# Mutating a minibinder against a cupin domain

The binder covered a largely hydrophobic surface of a cupin type-2 domain-containing protein from the TACK group. Strands bearing aromatic and aliphatic side chains made up most of this surface, bordered by a loop and a helix. All structures and outcomes here came from prediction, with no input from binding experiments.

Target sequence: MKALGELFNIFNKPEYVVRPGIRLRPIYYTDVFMVILFVIEDEVPLHRHLSIQFGLILDGEAIFKIGDREFKVSGNTFYYIPSNVEHSVKVLKKPLYALDFFIPPREDYMKYFKNRSSL

Starting binder sequence: MTITERILELARKYKGPKADLLILAVMEMADYFRKNYEEEEAKRLSEEMLDFAEEMLKELANQ

The predicted pose of the binder on its target:
């Protein structure tokens, strides 16, 4: 399968570095949901957030920890992370491309959609 | 056309494992909207999600 950026014009958005090894592309948002394409090289540390999260793994392989359960995921995986459930990601085949939907929108990521202050 | 009819139409038109996963995700999110929002608002949000999803499905089909 080709890299996702080559296959989707809607994914040809500016890419921002959230922290070393974690980049994102702001795809779409409304008052109710936010869509982010994450590009992850190594890991996402254990964390939690109020927004529920649905996600698709579009390319790569990783181990997801969601609550007390662990899943090996690849390009045919759909996942759901309930509100405030701790989760982490360890990438096995990098980069991991994850298309994530947050309900409601993540306030900490809204800056990537607003103010064009990405400069 | 109802939200369910739109979803079914997309499922008939677009095939493949990534299309199937996206359509599943849309079904789950539309269900979430229906359960947590007033009927007219849930319909509007589901239609916005479906408009986005249809754009993705068109791109997948051009591969």
């Amino acid at each position: 399968m080709k890299a996702l950026g080559e296959l989707f014009n809607i994914f040809n958005k500016p890419e921002y570095v959230v922290r070393p090894g974690i980049r994102l592309r702001p795809i779409y948002y409304t008052d109710v949901f936010m869509v982010i394409l994450f590009v992850i090289e190594d890991e996402v540390p254990l964390h939690r957030h109020l927004s529920i999260q649905f996600g698709l793994i579009l390319d790569g392989e990783a181990i997801f920890k969601i609550g007390d359960r662990e899943f090996k995921v690849s390009g045919n995986t759909f996942y759901y992370i309930p509100s405030n459930v701790e989760h982490s990601v360890k990438v096995l085949k990098k980069p991991l491309y994850a298309l994530d939907f947050f309900i409601p929108p993540r306030e900490d990521y809204m800056k990537y959609f607003k103010n064009r202050s990405s400069l | 056309m109802t939200i369910t009819e739109r979803i079914l139409e997309l499922a008939r038109k677009y095939k493949g494992p990534k299309a199937d996963l996206l359509i599943l995700a849309v079904m789950e999110m539309a269900d979430y909207f229906r359960k947590n929002y007033e009927e007219e608002e849930a319909k509007r949000l589901s239609e916005e999600m479906l408009d986005f999803a249809e754009e993705m499905l068109k791109e997948l089909a051009n591969q």

The 63-residue binder met the target through its second and third helices. It served as the first lead, and each mutant was made from, and compared with, the current lead.

## 1. Leu21Ala and Met56Ile

In helix 2 of the binder, Leu21 lay against target Leu56, Asn76 and Thr77. In helix 3, Met56 touched target Ile10 and Leu99. The calculation favored the double mutant, which became the current lead.

Ala21 kept only target Asn76 and Ile56 only target Ile10, while binder Glu59 gained packing and a backbone hydrogen bond with that isoleucine. Shorter side chains may have let the helices settle better, though neither mutation was tested alone.

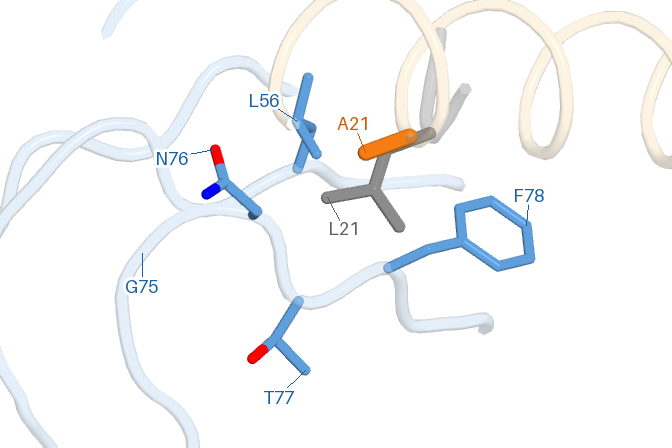
Leu21Ala beside target Leu56, Asn76 and Thr77, with the old side chain gray, the new one orange and target residues blue. Here and below, any dashes link polar atoms that lie close in one sampled model; the text counts only contacts that most of the models share.

## 2. Phe33Tyr and Met49Leu

Binder Phe33, in helix 2, touched target Ile103, and binder Met49, in helix 3, rested on target Phe33 and Phe101. This mutant was a far poorer predicted binder and was dropped.

It could not be placed reliably on the target. A hydroxyl in nonpolar surroundings or a branched leucine replacing flexible methionine could each have spoiled the fit.

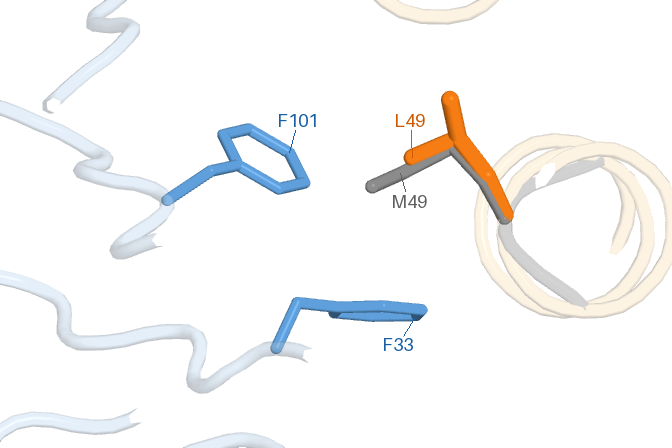
Met49Leu, overlaid on the earlier design's pose, with target Phe33 and Phe101.

## 3. Ala25Gln and Glu59Phe

Binder Ala25, midway along helix 2, touched target Phe78. Near the end of helix 3, Glu59 lay against target Phe8, Asn9 and Ile10, hydrogen bonding to the backbone of the latter two. The mutations were expected to hurt, so the current lead stood.

Gln25 reached target Phe54, Gly55 and Phe101 as well as Phe78, and bonded to the Phe54 backbone. Phe59 touched target Ile10 and Phe11, but its ring could not replace the glutamate's hydrogen bonds. That loss, or the cost of burying an amide among aromatic rings, may have outweighed the added packing.

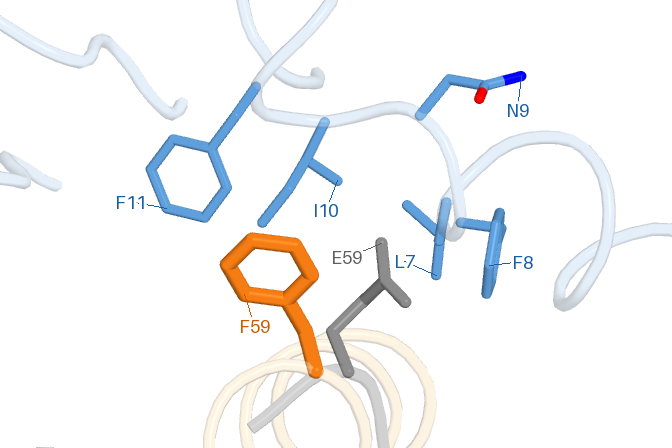
Glu59Phe with target Phe8, Asn9, Ile10 and Phe11.

## 4. Leu22Val

In helix 2, binder Leu22 only grazed target Leu56 and Phe101. Valine was disfavored by the calculation and was not kept.

Val22 retained just a faint contact with target Leu56. Elsewhere, binder Glu59 lost its hold on target Ile10, and binder Glu41 approached the similarly charged target Asp31, although binder Tyr32 and Tyr37 gained packing. Valine was probably too short for this spot, and its beta branching also suits helices less well.

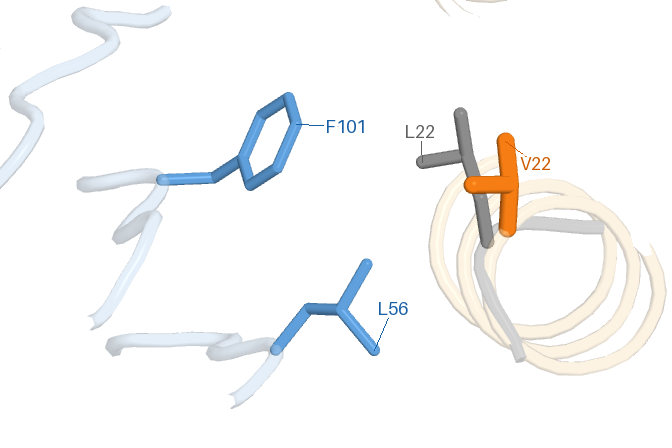
Leu22Val with target Leu56 and Phe101.

## 5. Lys18Gly and Leu24Glu

Early in helix 2, binder Lys18 hydrogen bonded to target Asn76 and the backbone of target Leu58. Binder Leu24 had no consistent partner. The pair gave a poorer predicted binder and was set aside.

Gly18 merely brushed target Asn76, and Glu24 found no lasting contact. Losing the lysine's hydrogen bonds was a plausible cause, though glycine may also have loosened the helix, and the new charge could have contributed.

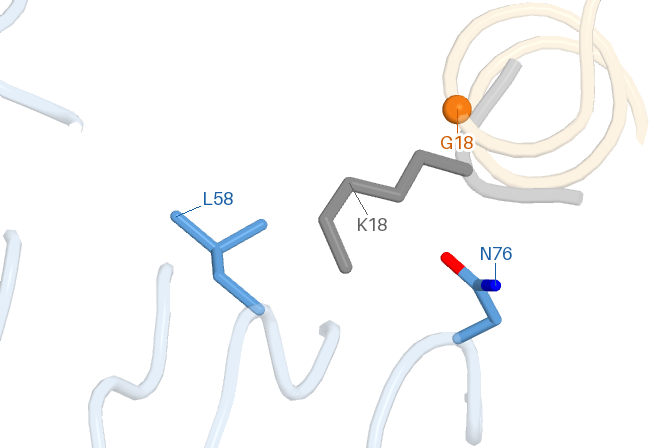
Lys18Gly with target Leu58 and Asn76.

## 6. Tyr32Arg and Phe33Val

Late in helix 2, binder Tyr32 covered target Ile52 and Phe54, while its neighbor Phe33 met target Ile103. Replacing both rings was expected to hurt badly, and the current lead was retained.

No dependable binding arrangement emerged. A charged arginine and a small valine presumably covered this nonpolar patch poorly, but their effects could not be separated.

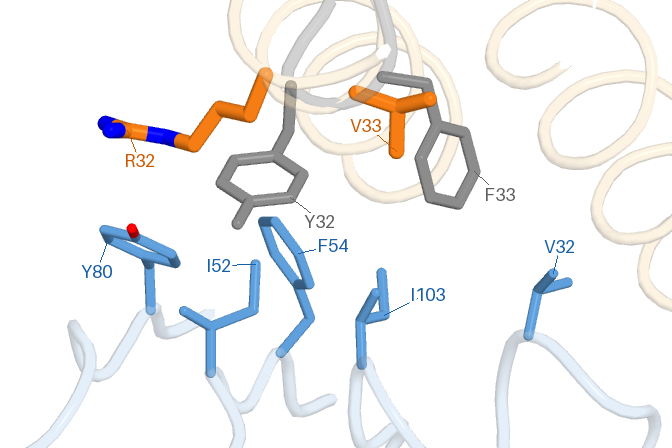
Tyr32Arg and Phe33Val with target Val32, Ile52, Phe54, Tyr80 and Ile103.

## 7. Arg44Lys and Glu48Lys

In helix 3, binder Arg44 formed a salt bridge with target Asp31, and binder Glu48 held a negative charge near the same loop residue. The calculation strongly disfavored the lysines, and they were discarded.

The mutant's position on the target was uncertain. The earlier contacts did not explain this result, since lysine could in principle have preserved the salt bridge and relieved the repulsion.

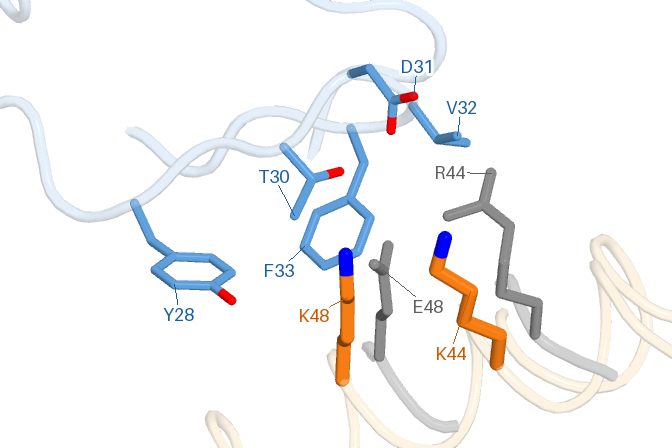
Arg44Lys and Glu48Lys with target Thr30, Asp31, Val32 and Phe33.

## 8. Ala25His and Glu28Pro

Binder Ala25 and Glu28, about a turn apart in helix 2, both touched target Phe78. A much poorer predicted binder resulted, leaving the current lead in place.

The modelled complex was too uncertain to read contacts from. Proline lacks the backbone amide hydrogen that a helix needs and probably disrupted helix 2, although a poorly fitting histidine could not be excluded.

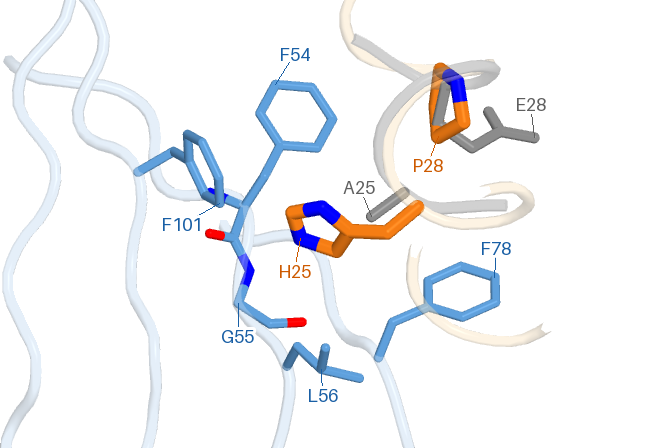
Ala25His and Glu28Pro with target Phe54, Leu56, Phe78 and Phe101.

## 9. Tyr32Leu

This mutation changed only binder Tyr32, whose ring lay on target Ile52 and Phe54. It was heavily disfavored by the calculation and went no further.

The binder no longer had a well-defined placement. Hydrophobicity alone therefore seemed insufficient here. As in mutant 6, the reach and flat face of tyrosine were likely missed.

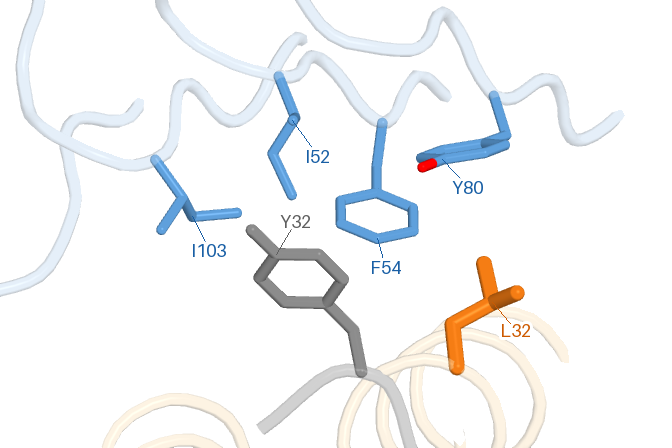
Tyr32Leu with target Ile52, Phe54, Tyr80 and Ile103.

## 10. Ala25Met

The methyl group of binder Ala25 reached only target Phe78. Methionine was expected to help, and this mutant took over as the current lead.

Met25 spread across target Phe54, Gly55, Leu56, Phe78 and Phe101, and binder Pro17, Leu22 and Tyr32 also gained packing. A flexible, nonpolar chain apparently filled space that alanine had left empty. Glutamine had reached much the same area with a polar tip, but both it and histidine had come with second mutations, which limited the comparison.

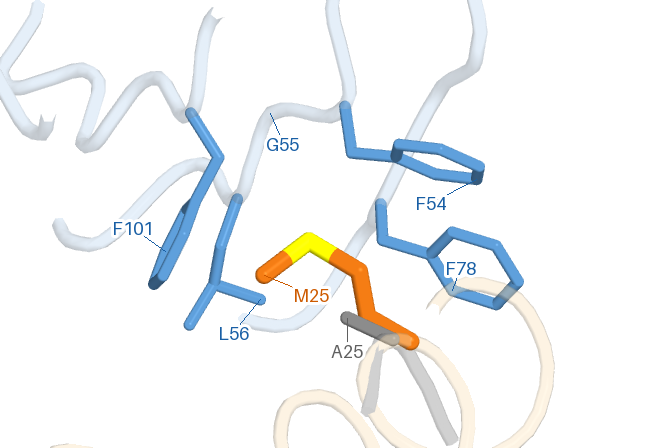
Ala25Met with target Phe54, Gly55, Leu56, Phe78 and Phe101.

## 11. Glu28Ser and Glu59Gln

Binder Glu28 leaned on target Phe78, while binder Glu59 ran along target Phe8 to Ile10, bonding to the backbone there. Predicted binding was essentially unchanged, so the current lead stayed.

Ser28 still touched target Phe78. Gln59 bonded to the backbone of target Phe8 and Ile10 and rested against Asn9. Keeping these kinds of interaction may have mattered more than keeping either negative charge.

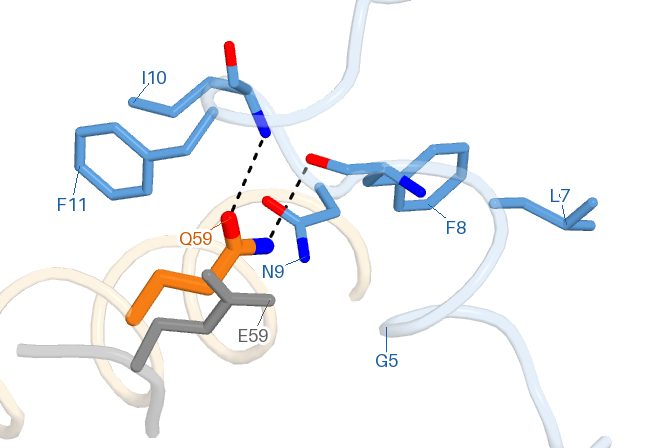
Glu59Gln with target Phe8, Asn9 and Ile10.

## 12. Glu48Tyr and Leu60His

Along helix 3, binder Glu48 touched target Thr30, and binder Leu60 touched target Phe8. Together, the mutations were expected to hurt severely, and neither was carried forward.

Tyr48 settled against target Phe33, which binder Met49 no longer reached, and His60 had no stable partner. The tyrosine may have displaced the methionine, or the more polar histidine may have given up useful hydrophobic contact.

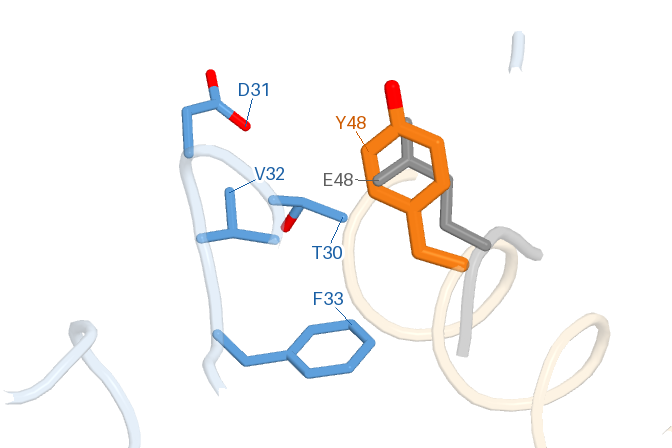
Glu48Tyr with target Thr30, Asp31, Val32 and Phe33.

## 13. Leu22Phe and Phe52Ile

Binder Leu22 rested on target Leu56. In helix 3, binder Phe52 sat among target Ile10, Ile27, Tyr28, Val35 and Phe101. The mutant was a better predicted binder and became the current lead.

The binder shifted on the target. Phe22 met target Leu56 and Phe101, binder Ile52 met target Tyr28 and Phe33, and binder Ile56 gained target Leu99 and Phe101. Binder Pro17, Tyr32 and Tyr37 lost some packing. Adding bulk on one helix while trimming the other may have seated both better, but the credit could not be divided.

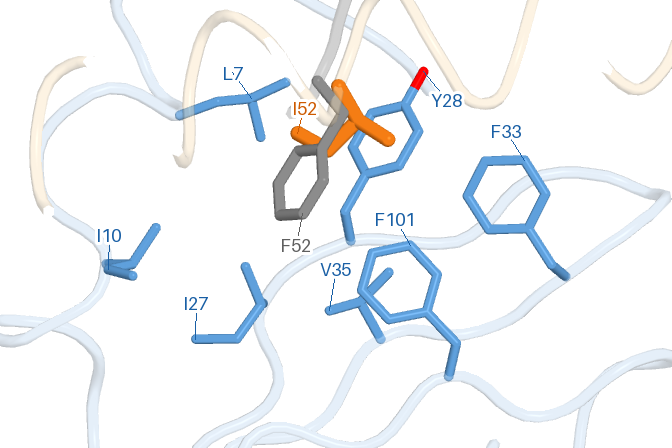
Phe52Ile with target Ile10, Ile27, Tyr28, Phe33, Val35 and Phe101.

## 14. Arg44Glu and Leu45Phe

By now binder Arg44 only skimmed target Val32, the loop residue against which binder Leu45 lay. The calculation favored the pair, and both mutations entered the current lead.

Phe45 stayed on target Val32, while Glu44 made no persistent contact. Binder Tyr32 regained target Ile103, binder Phe33 regained target Val32, and binder Glu48 no longer sat near target Asp31. Tighter packing around the loop and less repulsion were plausible reasons for the joint gain.

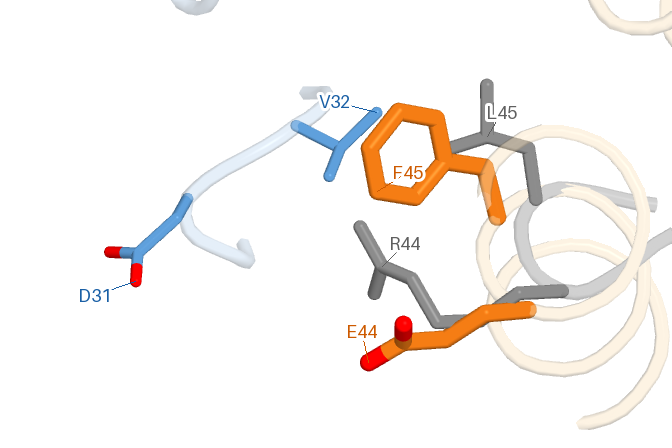
Arg44Glu and Leu45Phe with target Asp31 and Val32.

## 15. Gln63Gly

Gln63, at the binder's C terminus, had no regular contact with the target. The mutation was expected neither to help nor to hurt, and was not adopted.

Gly63 was equally unengaged, as might be expected for a position outside the interface.

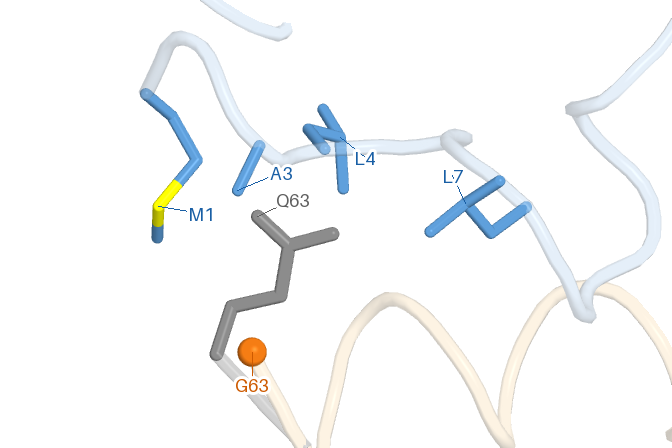
Gln63Gly with target Met1, Ala3, Leu4 and Leu7.

## 16. Phe33Tyr

Binder Phe33 now touched target Val32 and Ile103. Adding a hydroxyl to its ring gave a far poorer predicted binder, and the current lead was kept.

No trustworthy placement was found. The hydroxyl probably crowded this nonpolar spot or was buried without a partner. This suggested that the same mutation could have accounted for mutant 2, leaving the effect of Met49Leu unknown.

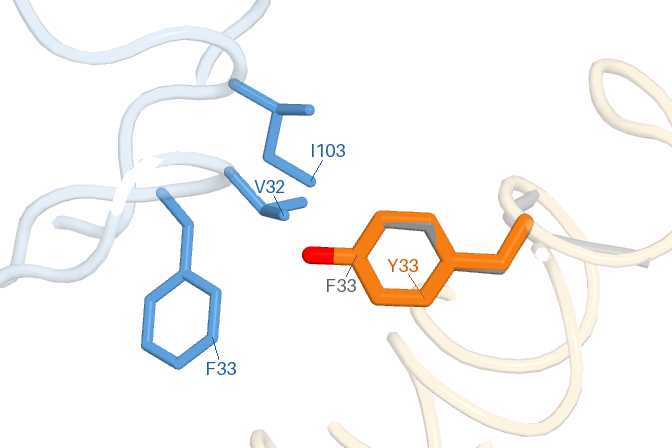
Phe33Tyr, overlaid on the earlier design's pose, with target Val32, Phe33 and Ile103.

## The final design and what the target wants

Mutant 14 was the best overall, carrying Leu21Ala, Leu22Phe, Ala25Met, Arg44Glu, Leu45Phe, Phe52Ile and Met56Ile. It was a far better predicted binder than the start, with a confidently modelled interface.

Final binder sequence: MTITERILELARKYKGPKADAFILMVMEMADYFRKNYEEEEAKEFSEEMLDIAEEILKELANQ

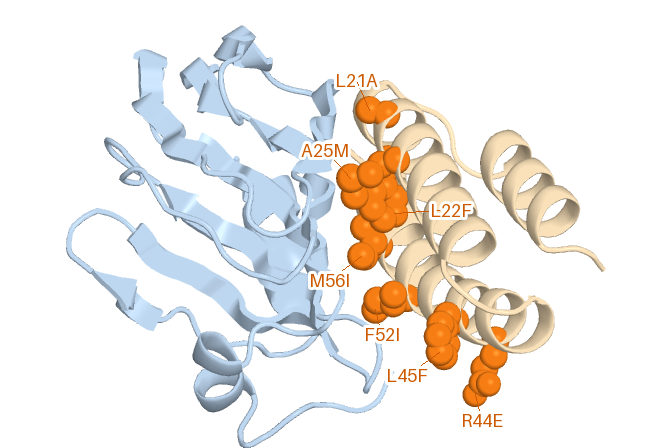
The whole final complex, with the target pale blue, the binder pale orange and side chains that differ from the start as orange spheres.

The predictions favored a close-fitting nonpolar face on binder helix 2. This meant methionine at 25 among target Phe54, Phe78 and Phe101, tyrosine at 32 over target Ile52, Phe54 and Ile103, and phenylalanine at 33 against target Val32 and Ile103. Paired mutations supported alanine at binder position 21, phenylalanine at 22 and 45, and isoleucine at 52 and 56, while binder Met49 remained on target Phe33. At the edges, the favored designs kept binder Lys18 bonded to the backbone of target Leu58 and a polar side chain at binder position 59 beside target Ile10.

The clearest things to avoid in the binder, by these predictions, were valine at 22, leucine at 32 and tyrosine at 33. Combinations that put glycine or proline in helix 2, or lysine or tyrosine at 48, were also disfavored, though their individual effects remained unresolved.